Student: The target is a bacterial histidine triad nucleotide-binding protein.

Target sequence: MNYDPNLKYDPDIFSKILSGEIKTKIIFENDDLFVFDWINPAAPIHILIVPKKDIPTINDLVETDDVLVGKMIIKASEIAKNLGIEEDGYRLIFNVNSGGGQHVFQIHLHLIAGRKLNWPPG

Starting binder: MRRRRSVEELAEEALRVLRERFGPRYREVEEVLREILEDEDAEQILSMIIRQARRPNQTLEDIKYRAEVMLAWYRAARQ

Predicted structure:
């Protein structure tokens, strides 16, 4: 379990984005997902795909979440196609706990694109 | 040498595709296109505008917004 009592982040930032308290471009929303531009982008395109169901980390997924996670990934591919970046390429990332760079404890899929993305990661 | 002419050709194509699809409203993006033309990453932004203008669910507002966000990011990254 990752514990860092000095980690500086707003744990409610996704709720505040969904409510409109924090302004960003909302790209898509339905009963399962909300999708928006990240407010501190690491690339010219940095979009988060977030389920409305409260799931703190990937380790907390259960088998009945399989369709929800599938929807997140498919939505990412649809967004990439609409943006015209499917051939140029993009990266999809789930960060898990501190060793993976997770700072907000609601699962979220990063869609990152619009610049060269190096290998190895991080 | 040839980079500026290629970027100008892409800008002309972007304007043509935007006008063809969105009619007179294409003028809403003219100012950001001028800013893009002066940027080192103009080719990438213009290419994406052209592709997005041809996608079925992209609005003019979405295209303008995305171009502005990309331009801002590239400028900040060079600071």

Tutor: Every structure and binding outcome here comes from a model's predictions, not from measurement.

Student: What does Arg51→Lys do in the binder's third helix?

Tutor: Computed binding stays about level. Lysine keeps arginine's salt bridge to target Asp88 and its contact with Gly84, but loses the hydrogen bond to that glycine's backbone. Binder Asp62 also loses its salt bridge to target Lys25. The starting design remains the running best.

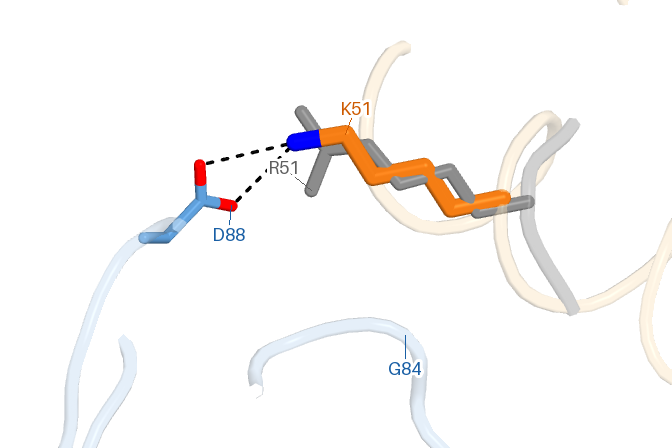
Arg51→Lys, with the old side chain gray, the new one orange, and target Gly84 and Asp88 blue. The close-ups each come from a single predicted structure, whose polar contacts are dashed; the text goes by what most predictions agree on, which may be fewer bonds.

Student: And Gln52→Pro, next door?

Tutor: It is predicted to be harmful. Both residues touch target Leu83, but despite new contacts elsewhere, binder Arg51 loses its hydrogen bond to target Gly84, and binder Arg66 leaves Leu83. Proline lacks a backbone NH and may distort the helix.

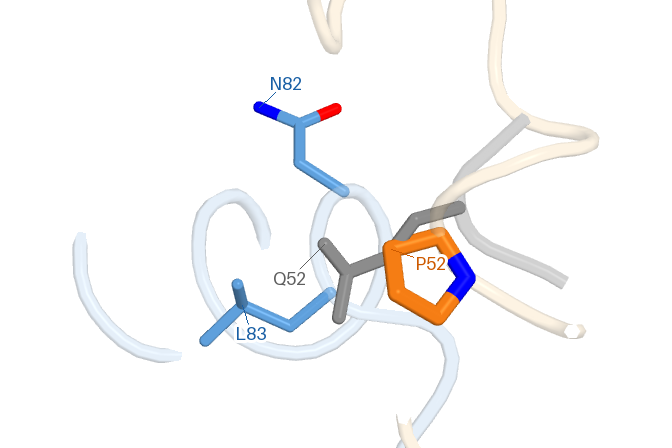
Gln52→Pro beside target Asn82 and Leu83.

Student: What about Asp62→Asn in the fourth helix?

Tutor: This step is predicted to be harmless, with no gain, so it is not kept. The neutral amide gives up the salt bridge and only grazes target Lys25, while binder Gln58 trades packing against target Asn82 for a hydrogen bond to its backbone.

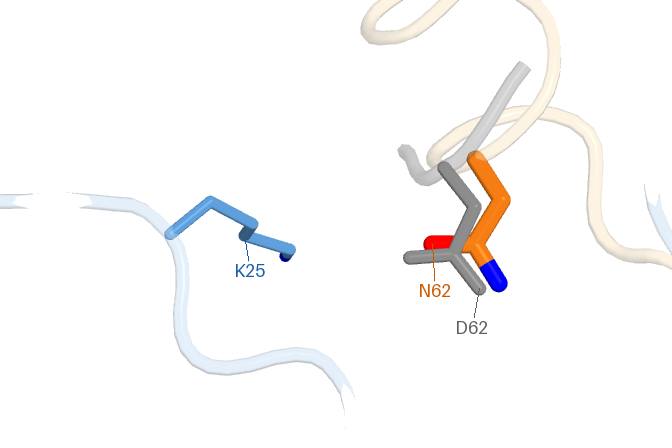
Asp62→Asn near target Lys25.

Student: How does Gln52→Ile fare?

Tutor: Computed binding goes down, although isoleucine still rests against target Leu83 and binder Arg55 gains contact with target Gly84. Since proline also keeps the Leu83 contact, glutamine's polar amide or its comfort in a helix may matter beyond packing.

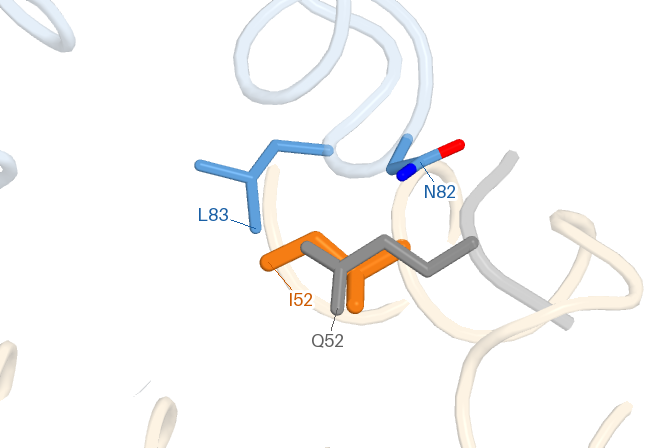
Gln52→Ile beside target Asn82 and Leu83.

Student: And Asp62→Gln?

Tutor: That mutation is predicted to diminish binding. The salt bridge to target Lys25 goes, and glutamine finds no lasting partner. Asparagine loses the same bridge harmlessly in this design, so that loss alone does not explain the result.

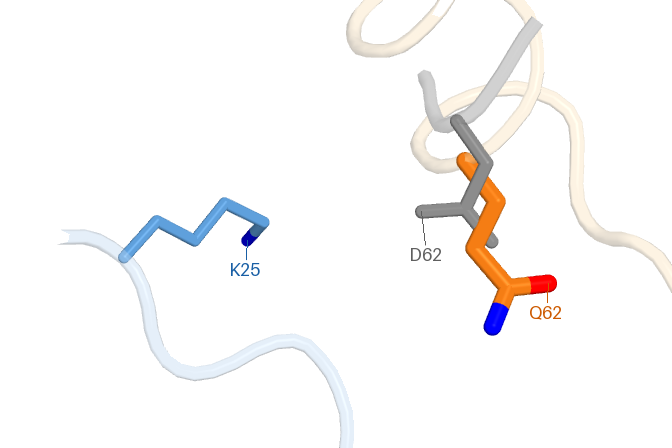
Asp62→Gln near target Lys25.

Student: What happens with Tyr74→Leu, further along the fourth helix?

Tutor: Predicted binding hardly changes, and tyrosine stays. Leucine preserves the contact with target Pro44 but cannot hydrogen-bond to the backbone of target Gly114, suggesting that a nonpolar contact is enough here.

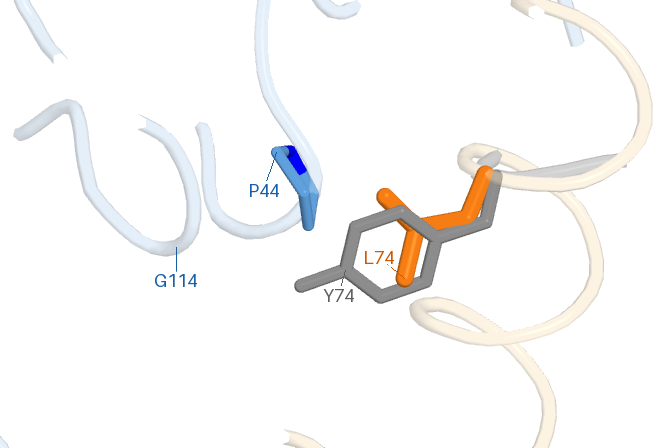
Tyr74→Leu with target Pro44 and Gly114.

Student: And Met70→Tyr, one turn earlier?

Tutor: It is predicted to be neutral and is not carried forward. Methionine touches target Pro44, and the larger ring reaches target Ile45 too. That gain may be offset as binder Asp62 loses its salt bridge and binder Trp73 its hydrogen bond to target Pro41.

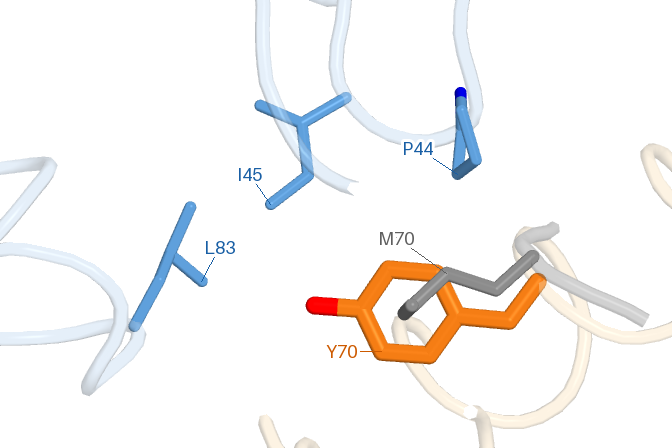
Met70→Tyr with target Pro44, Ile45 and Leu83.

Student: What does Gln58→Arg do in the loop between these helices?

Tutor: Computed binding falls. Either side chain lies against target Asn82, but binder Asp62 loses its bridge to target Lys25. Other steps tolerate that loss, so the contacts offer no clear explanation.

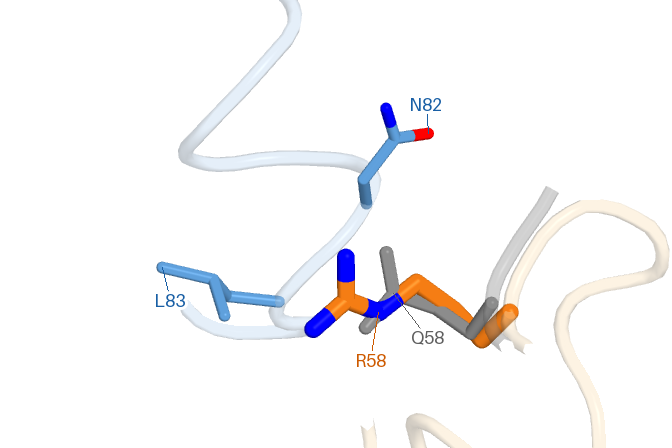
Gln58→Arg beside target Asn82 and Leu83.

Student: How about Arg66→Gln in the fourth helix?

Tutor: It is predicted to diminish binding severely. Arginine forms a salt bridge with target Asp37 and leans on target Leu83; with glutamine, the binder cannot be placed reliably. The shorter, uncharged side chain probably removes an anchor, though its own contacts are unknown.

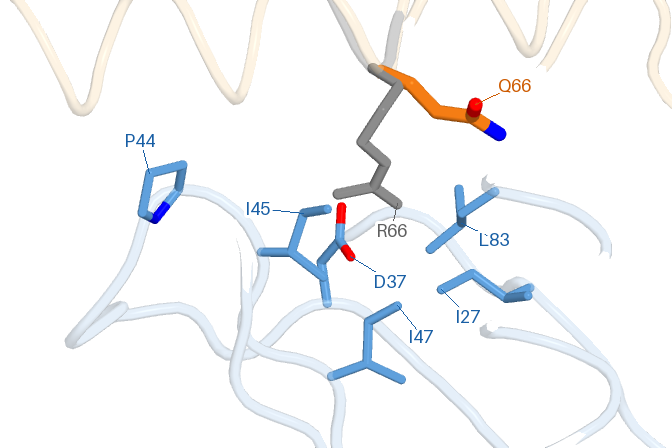
Arg66→Gln laid onto the earlier design's pose, among target residues including Asp37 and Leu83.

Student: And its neighbor, Tyr65→Met?

Tutor: Computed binding goes down sharply. Tyrosine lies against target Lys25 and Asp37 and hydrogen-bonds to the aspartate, whereas methionine retains only Lys25. Together with the previous step, this suggests that Asp37 is an important partner whose carboxylate needs hydrogen-bond donors.

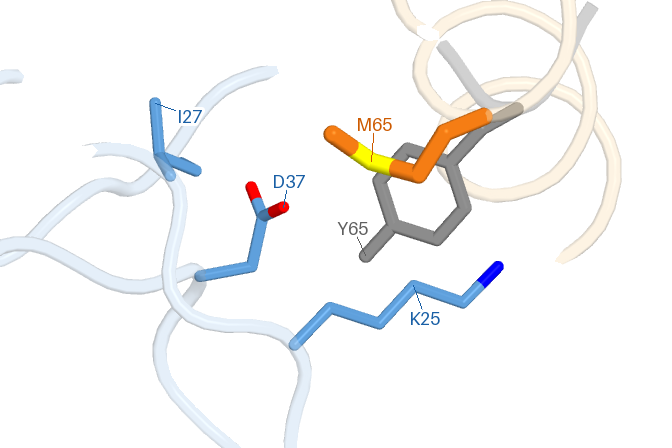
Tyr65→Met with target Lys25, Ile27 and Asp37.

Student: What does Gln44→Arg do in the third helix?

Tutor: It is predicted to boost binding, and this variant becomes the running best. Arginine keeps glutamine's hydrogen bond to the backbone of target Gly114 and also settles against that residue. Glycine leaves its backbone accessible, and the longer side chain may cover it better.

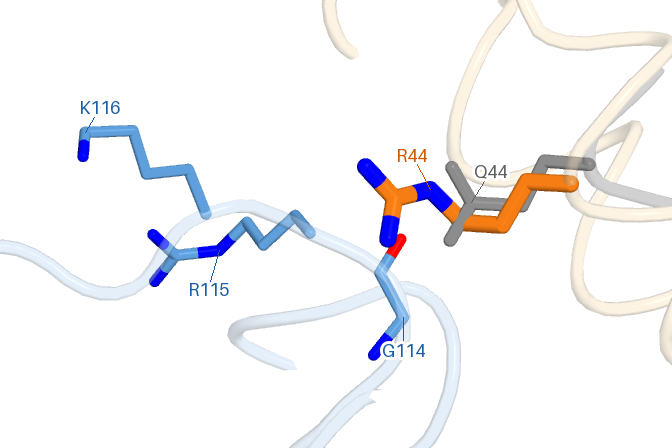
Gln44→Arg with target Gly114, Arg115 and Lys116.

Student: With Arg44 in place, what about Trp73→Tyr in the fourth helix?

Tutor: The mutation is predicted to be harmful. Tryptophan spans target Pro41, Ala42, Ala43, Pro44 and Arg115, and hydrogen-bonds to the Pro41 backbone. Tyrosine loses that bond, along with Ala42 and Arg115. Binder Arg44 also lets go of target Gly114, and binder Gln52 loses a hydrogen bond to target Leu83, so the broad indole may help seat the whole binder.

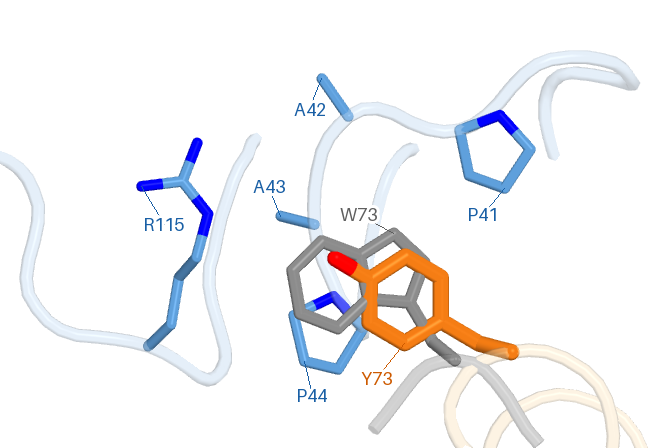
Trp73→Tyr against target Pro41 through Pro44 and Arg115.

Student: And Arg51→Gln?

Tutor: Computed binding drops steeply, and no trustworthy placement of the binder emerges. Arginine engages target Gly84 and Asp88, and glutamine cannot form the salt bridge to the latter. Since lysine is tolerated in the starting design, a long, positively charged side chain seems to be what counts.

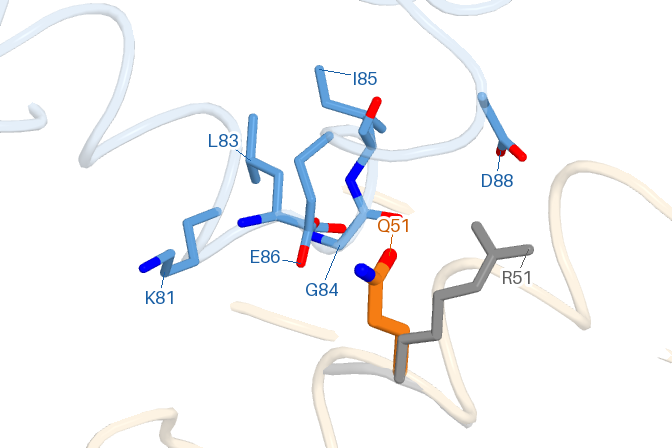
Arg51→Gln laid onto the earlier design's pose, near target residues including Gly84, Glu86 and Asp88.

Student: What does Asp62→Asn do now that the binder carries Arg44?

Tutor: Here it is predicted to diminish binding. The salt bridge to target Lys25 gives way to a hydrogen bond with the backbone of target Asn82 and a contact with Leu83. Binder Gln58 again switches from packing to hydrogen bonding at Asn82. New contacts need not mean a better fit.

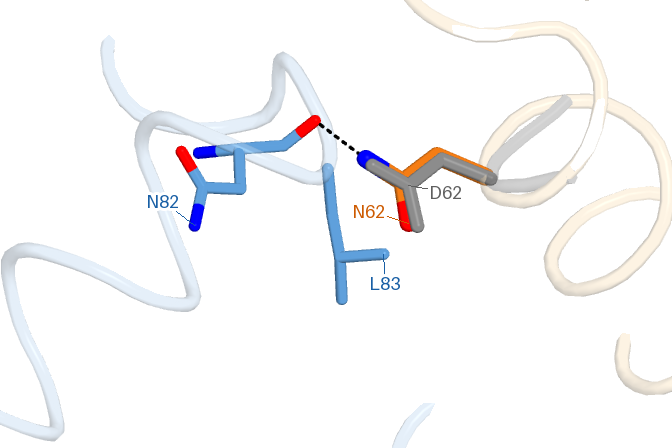
Asp62→Asn with the old binder laid onto the new pose, beside target Asn82 and Leu83.

Student: How about Ile45→Leu in the binder's third helix?

Tutor: Computed binding goes up, so Leu45 joins Arg44 in the running best. Neither isoleucine nor leucine touches the target consistently, so contacts do not explain the gain. Leucine generally favors helices more and might steady this one.

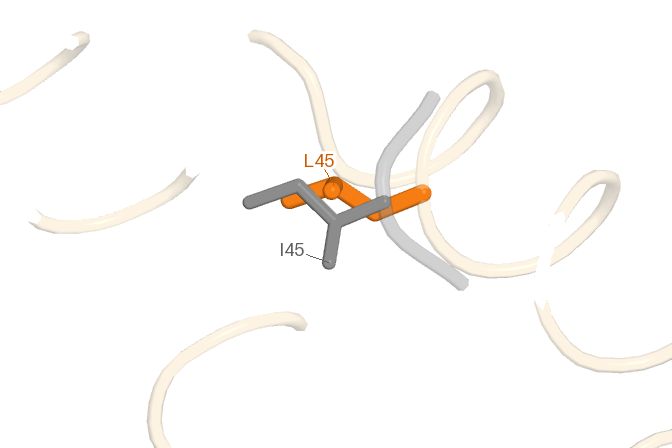
The binder's Ile45→Leu, with no target residue close enough to draw.

Student: And Arg4→Gly, in the loop near the binder's N-terminus?

Tutor: Predicted binding is essentially unchanged, and the mutation is not kept. Neither residue has a lasting target contact. Binder Ala76 loses its contact with target Met1 and its backbone hydrogen bond to target Asn2, apparently at little cost.

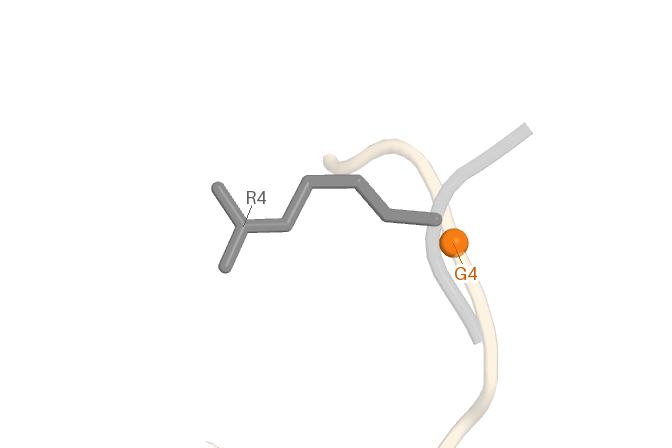
Arg4→Gly, with no target residue close enough to draw.

Student: What about Asp62→Asn with both Arg44 and Leu45 present?

Tutor: It is predicted to be very harmful. Aspartate now only brushes target Lys25, and asparagine again engages target Asn82 and Leu83. Binder Gln52, Arg55 and Gln58 gain interactions along that stretch, but binder Arg44 loses target Gly114 and binder Met48 loses target Ile45. The binder may be shifting toward one edge of the site at the other's expense, which could explain why the cost depends on the surrounding design.

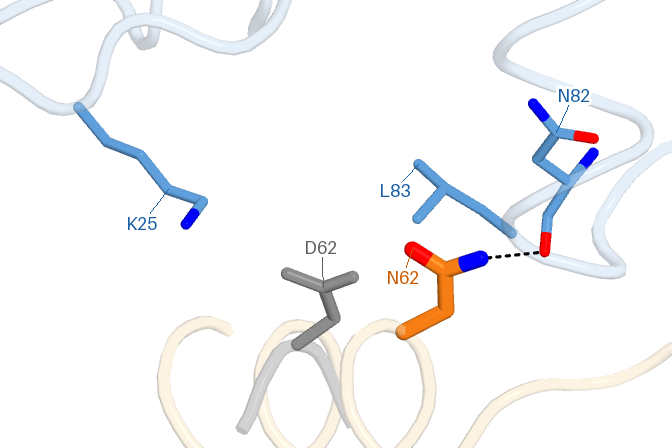
Asp62→Asn with target Lys25, Asn82 and Leu83.

Student: Which design comes out best overall?

Tutor: The one carrying Gln44→Arg and Ile45→Leu. Its computed binding is far above the starting design's, and its interface is predicted with confidence.

Final binder: MRRRRSVEELAEEALRVLRERFGPRYREVEEVLREILEDEDAERLLSMIIRQARRPNQTLEDIKYRAEVMLAWYRAARQ

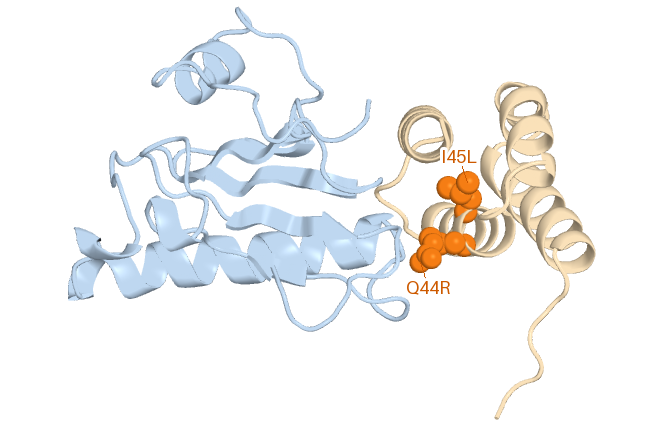
The final complex, with the target pale blue, the binder pale orange, and the side chains from Gln44→Arg and Ile45→Leu as orange spheres.

Student: So what does this target want from a binder?

Tutor: The predictions favor partners for its aspartates: a long, positive side chain at binder position 51 for target Asp88, and binder Arg66 and Tyr65 for target Asp37. They also favor a broad tryptophan at 73 across the target's Pro41 to Pro44 loop, arginine at 44 against target Gly114, glutamine at 52 beside target Leu83, and leucine at 45, despite its lack of steady target contact. Binder positions 70 and 74 are more forgiving, accepting tyrosine and leucine respectively, which both still cover target Pro44.

On the binder, the predictions argue against removing the charge at 51 or 66, replacing the rings at 65 or 73 with smaller side chains, and placing proline or isoleucine at 52 or arginine at 58. They also favor keeping aspartate at 62, where a mutation that looks harmless in the starting design becomes costly once other positions change.